# A minibinder for methionyl-tRNA formyltransferase, edit by edit

The starting design is a helical, 70-residue minibinder that lays its first two helices against methionyl-tRNA formyltransferase from Chlamydiota. No experiments stand behind the structures or binding outcomes here; all are predictions.

Target: MKIIFFGTPKFAADILSYLFENKLNIKAVVTQSDLKKNNRSYFSEVKKVASIYLDDSEIYQPMKASDPSFIDDLKKYEADLFIVVAYGQILKQALLDVPKKECINVHASSLPKYRGAAPIHRAILNGETQSGITIQKMLRKMDTGPTILQNKIDIPENMVFTSLQEKMCQLAKEMLLDVIEKYKKNDVSYIEQDEAQVSYAPKITKEMKQINFENSAKKIFDQIRAFAKNPGAFCKVSINNHQKELKIFESKIALKKLKPKSFEIVDNSLIIGCKENALELVEVQLEGKKKMRASEFIRGVQNQILFH

Starting design: DDDDEEFFFYMKGKIADVLEFAEEEGLTPEELADEINYYSEEMDRDEILELLEKGFGDNPLAREVIEILR

This is the structural model for those sequences.
């Protein structure tokens, strides 16, 4: 089974590493170009993994993946499968048709729910109790292809993004081995997506990480865990008239009525008012300081803090 | 900045391919907005609007997406 792998971010890189470790016949890797924007570098994590196992001549970073000359380069491998995981370019039909058996996509939701760029974050942000991994036949229209295999995963109430992402990645690895075996045996079946059940997971914006205490405690609780343990949802505070960012990595809903942005300290618990109910802060990080328990944080600032 | 100009040029090429797909398949403006969101990488809403206005301002479908994003 000859495979060409397409992917770019860490989620894809970890899957690629697993496929190599399981001795899958990966002939080439295709990933996005390394780019810089606003003095930040956007390096392919997939390229880092591929460079461990493949020669540079087998690692591709095309400006356009569907360019006819690049498609001809890929045809030389006589691949059976393309495996696509968060690659980042739309693939034209001529490229999708290259593999002898299929071009398949790995998506971190229970399709047709959460089509789009950020299914894991959005599932947590929306308070979902379940999600899943879907492996599908890839079509040009994003995340619309028929399902080959779909497995569900629970989202416990206190689960954070980094933990869910790890569980999703582990599930995807196991499912890919199963799907590859189905293609070897010509034992693949498809289930069309129900368009009536479609929902979308658009990419995360910078503004979505900023906490607004005019929202309900439940919404903020889900926001906090959706960005934990990295990079962290944050609010702005003033300490001794100096504005700083306070990251919040863990909270609990408190059934208490407090005016939004006001706070109380009860038995070393820091409780902040929201639109509905309140939040007990549990783990925080003030700008320039180490991550710490909120009980330690309040001993250092007490009545000299304002929440904005 | 040469790096920011290179990024914009790269993204213009990617979004051009999405627009071509949308025209070939007859996507609605809402469907096209979803595809653009997916392929726009690290671009925020204002950057996407700028790219569409400057790069594709004569495209009727892109103009409808501009109105959706505002």

The binder's Phe7, Tyr10, Phe21, Tyr38 and Tyr39 rest on target residues including Leu35, Ile90 and Met142. Around them, its acidic side chains pair with target lysines and an arginine. Each mutant is compared with its parent, the best design so far.

## The charged rim

The first mutant combines Asp4→Gly and Glu47→Ile, for a large predicted loss. In the parent, Asp4 on helix 1 hydrogen-bonds to the backbone of target Asn38, and Glu47 on helix 3 forms a salt bridge with target Lys37. Neither new side chain can make such bonds, and the mutant cannot be placed reliably. Either edit could be responsible.

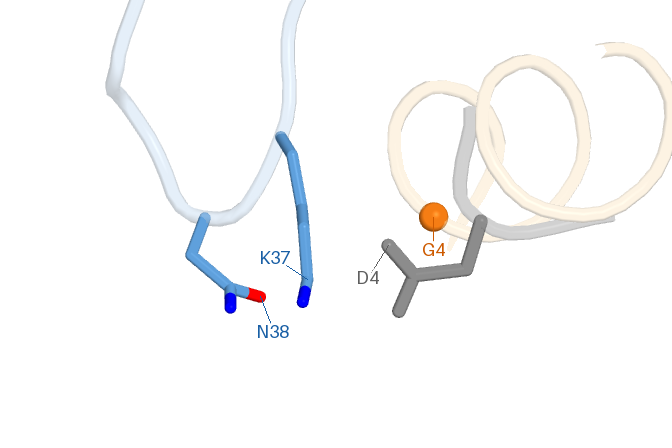
Asp4→Gly near target Lys37 and Asn38, with the old side chain gray, the new residue orange and the target blue. In every panel, a dashed line is a polar contact in that particular model; the text counts only contacts that most of the models share.

With Glu31→Ser and Met43→Lys, the design is expected to be a much weaker binder. Glu31 on helix 2 pairs with target Lys141, while loop residue Met43 bonds through its backbone to target Lys203. No dependable binding mode emerges, perhaps because serine gives up a charge pair or the new lysine repels Lys203.

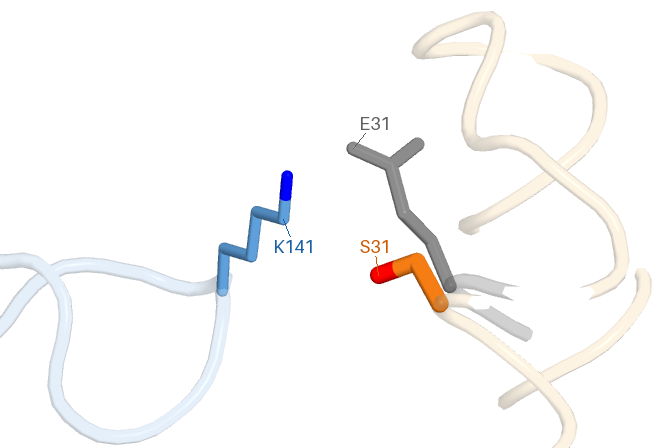
Glu31→Ser, overlaid on the parent's pose beside target Lys141.

Asp3→Phe, Glu24→Gln and Ser40→His together are strongly disfavored by the calculation. The original residues respectively touch target Lys36, pair with target Arg140 and hydrogen-bond to target Lys203. Shedding two negative charges and enlarging a loop residue could both hurt, but the mutant's position is too uncertain to tell.

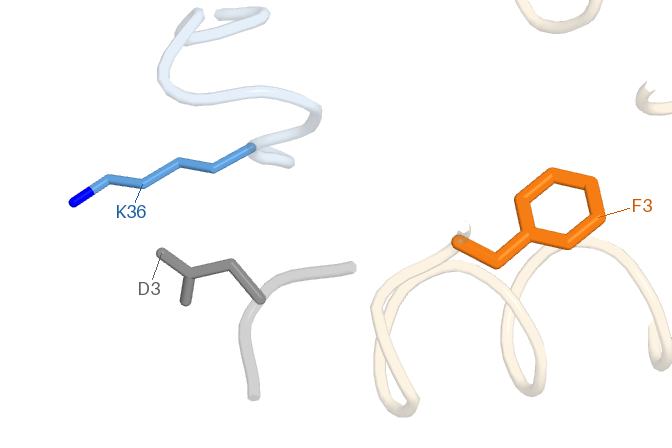
Asp3→Phe, overlaid on the parent's pose beside target Lys36.

Glu47→Arg alone brings a large predicted loss. The acid that pairs with target Lys37 becomes positive, and no convincing complex results, plausibly because attraction turns to repulsion. The starting design remains the parent.

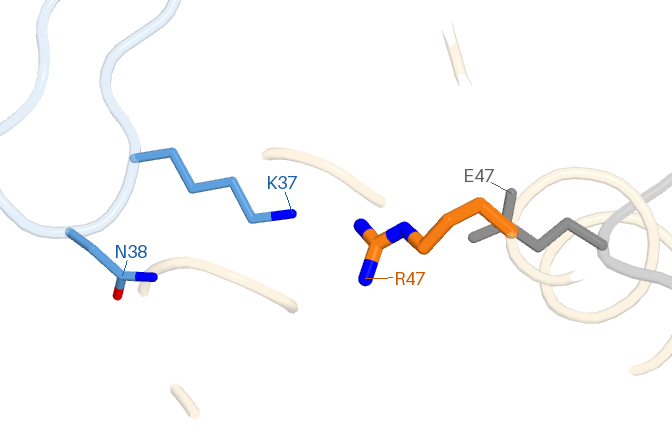
Glu47→Arg near target Lys37 and Asn38.

## Along the helix faces

Asp34→Tyr with Arg45→Tyr gives a predicted gain. On helix 2, Asp34 touches target Tyr200, whereas tyrosine also reaches target Pro202. On helix 3, Arg45 has no lasting partner, but Tyr45 rests against target Thr205. The broad rings probably cover more surface, though their separate contributions are unknown. Both are carried forward.

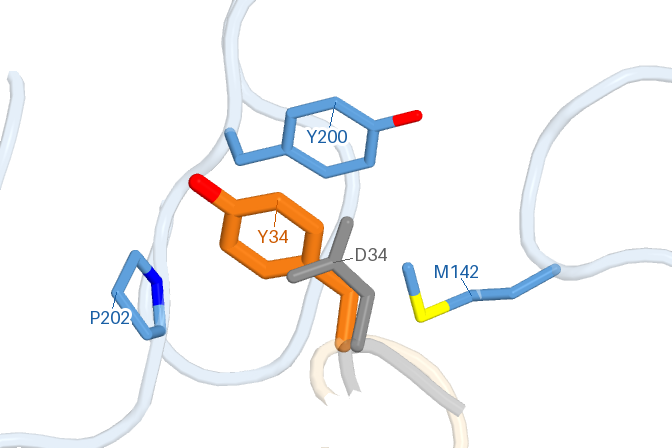
Asp34→Tyr with target Met142, Tyr200 and Pro202.

The calculation heavily disfavors Asp17→Leu plus Val18→Ile on helix 1. Isoleucine keeps valine's contact with target Ile90, but leucine trades a salt bridge to target Lys64 for a glancing touch on Ile90 and Lys92. Binder Ser40 and Glu41 also lose hydrogen bonds to the target. The added hydrophobic bulk seems a poor substitute for these polar links.

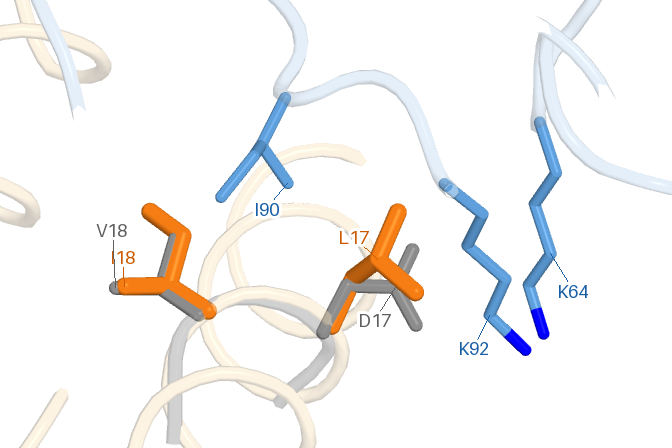
Asp17→Leu and Val18→Ile with target Lys64, Ile90 and Lys92.

Glu35→Lys is expected to make a far weaker binder. Glu35 on helix 2 lies against target Met142 and hydrogen-bonds to its backbone. A lysine side chain cannot accept that bond and brings positive charge toward target Lys141, which may explain why the mutant has no settled placement.

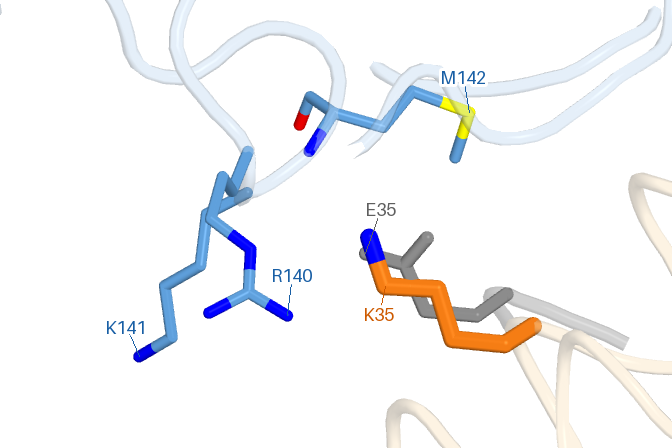
Glu35→Lys near target Arg140, Lys141 and Met142.

For Glu20→Trp, the result is a steep predicted loss. A bulky neutral ring cannot replace the salt bridge from helix 1 to target Lys92, and the docking becomes uncertain. Lost charge or added size could be the cause. The parent still carries only the two tyrosine edits.

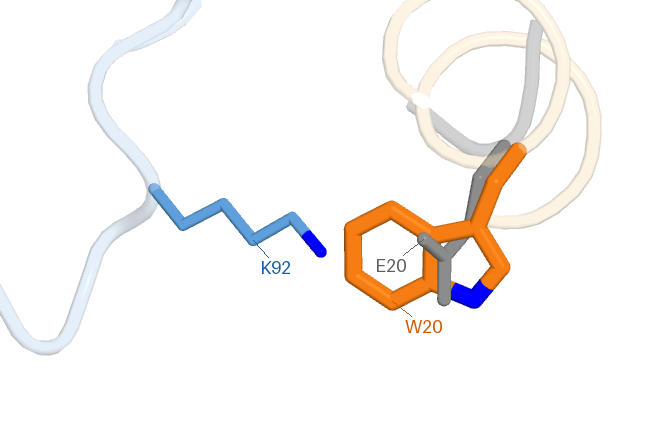
Glu20→Trp beside target Lys92.

## Helix 1 and the loop after helix 2

Phe9→Glu is favored by the calculation and joins the parent. Neither residue holds a steady contact with the target, so contacts do not explain the result. An extra negative charge may simply suit this lysine-rich site.

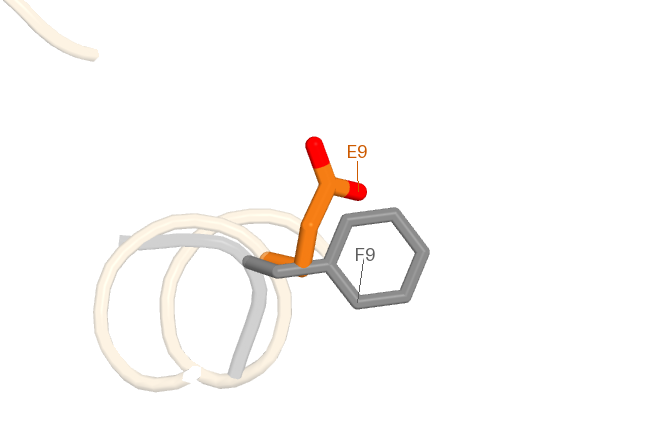
Phe9→Glu, with no target residue close enough to draw.

Combining Asp1→Glu, Phe7→Trp and Glu24→Gln produces a predicted loss, and the mutant is dropped. Position 1 loses a faint touch on target Asn39, while tryptophan covers target Leu35 and Lys37 as phenylalanine does. Gln24 reduces the salt bridge with target Arg140 to a hydrogen bond. That is a plausible cost, but other contacts shift too: binder Asp17 gains a bridge to target Lys92, and Val18 leaves target Ile90.

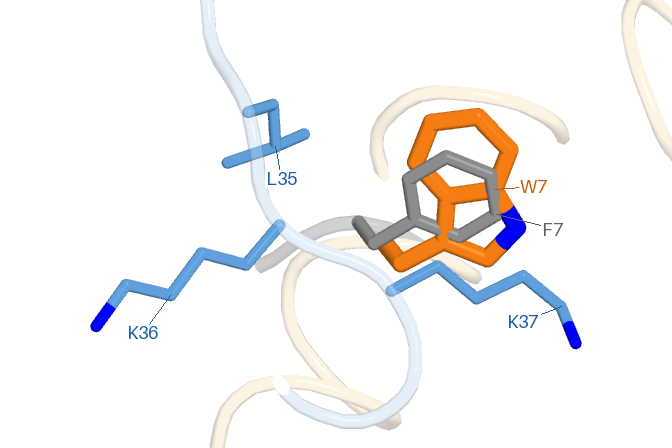
Phe7→Trp with target Leu35, Lys36 and Lys37.

Asn37→Asp and Glu42→Gln yield what is expected to be a stronger binder, and both are kept. Asp37 preserves the contact with target Pro202 and the bond to Lys203's backbone, and now also leans on that lysine, where an acid should be welcome. Gln42 keeps its backbone bond to target Lys37 and adds contact with target Tyr42. Elsewhere, binder Tyr10 and Lys14 gain contacts, while Tyr34 slips off target Pro202.

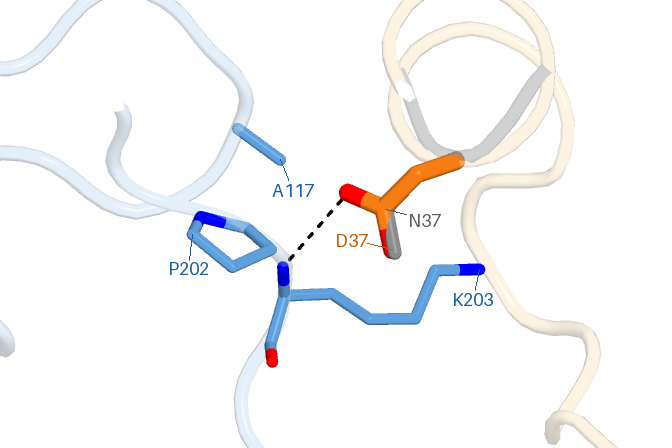
Asn37→Asp with target Ala117, Pro202 and Lys203.

Asp4→Ser leaves predicted binding about unchanged, so the parent keeps Asp4. Serine loses the hydrogen bond to the backbone of target Asn38 and only grazes that residue and Lys36. The bond appears dispensable in this parent.

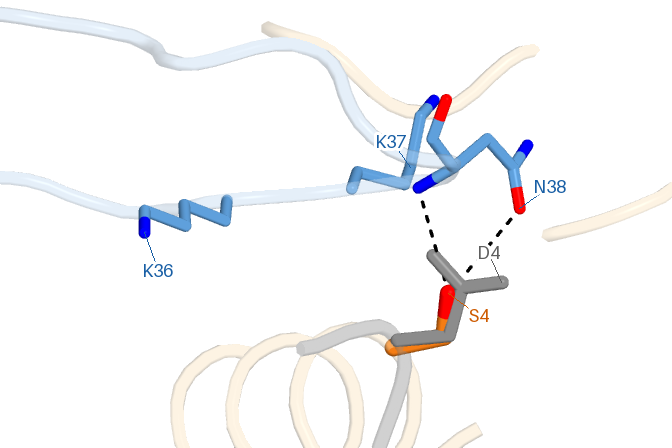
Asp4→Ser near target Lys36, Lys37 and Asn38.

## Around target Lys203

Met11→Asn, Asp46→Glu and Ile48→Val deliver a predicted gain and form the next parent. Positions 11 and 46 have no steady target partner before or after, and position 48 only brushes target Lys203 either way. Binder Phe7, Tyr10 and Glu47 pick up packing against target Tyr42, Gln32 and Lys37, respectively. The effect may be indirect, and no single edit can be credited.

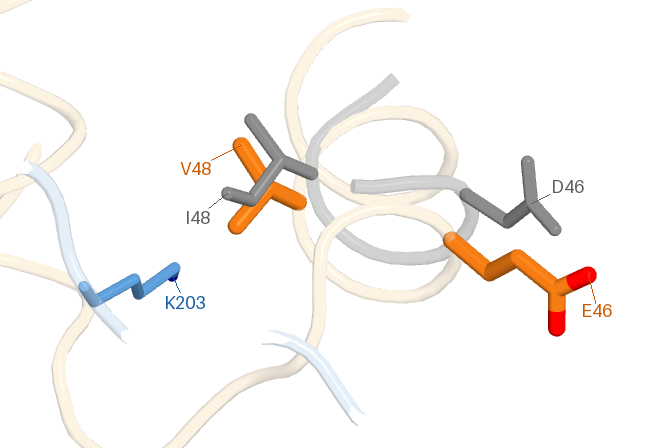
Ile48→Val and Asp46→Glu with target Lys203.

Tyr34→Asp, Asp37→Leu and Tyr38→Glu, all on helix 2, are sharply disfavored by the calculation and discarded. Asp34 scarcely reaches target Tyr200, and Leu37 touches target Lys203 without bonding to its backbone. Tyr38's ring covers target Gly116, Ala117 and Met142; glutamate keeps the Met142 contact and bonds to Ala117's backbone, but sits near the like-charged target Asp143. Binder Glu46 also nears target Glu207, and Ser40 loses a bond to Lys203. Poorer packing, lost bonds and repulsion probably combine.

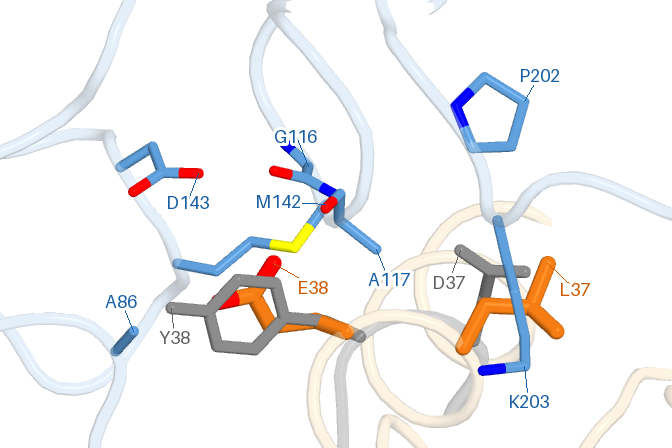
Tyr38→Glu and Asp37→Leu among target residues including Ala117, Met142, Asp143 and Lys203.

## What the target wants

The best design carries Phe9→Glu, Met11→Asn, Asp34→Tyr, Asn37→Asp, Glu42→Gln, Arg45→Tyr, Asp46→Glu and Ile48→Val. It is expected to be a far stronger binder than the start, and its interface is modelled with confidence.

Final design: DDDDEEFFEYNKGKIADVLEFAEEEGLTPEELAYEIDYYSEQMDYEEVLELLEKGFGDNPLAREVIEILR

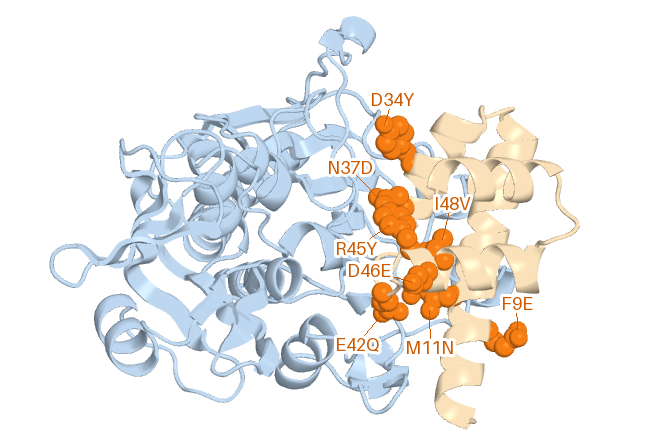
The final complex, with the target pale blue, the binder pale orange and side chains that differ from the start as orange spheres.

The predictions favor aromatic packing surrounded by acids. The binder's Phe7 and Tyr10 cover target Leu35, Phe21 and Tyr39 cover Ile90, and Tyr38 lies on Met142, though none is tested alone. Tyrosines at binder positions 34 and 45, favored as a pair, extend this surface to target Tyr200 and Thr205.

Acids at binder positions 17, 20, 24, 31 and 47 meet target Lys64, Lys92, Arg140, Lys141 and Lys37, respectively. Positions 35 and 37 suit hydrogen-bond acceptors for the target backbone. The evidence is cleanest for Glu20, Glu35 and Glu47, each edited singly.

The calculations disfavor mutants that neutralize or reverse the paired acids, and the one that brings an acid near target Asp143. There is more predicted freedom at position 4, which tolerates serine, and away from direct contact, as at position 9.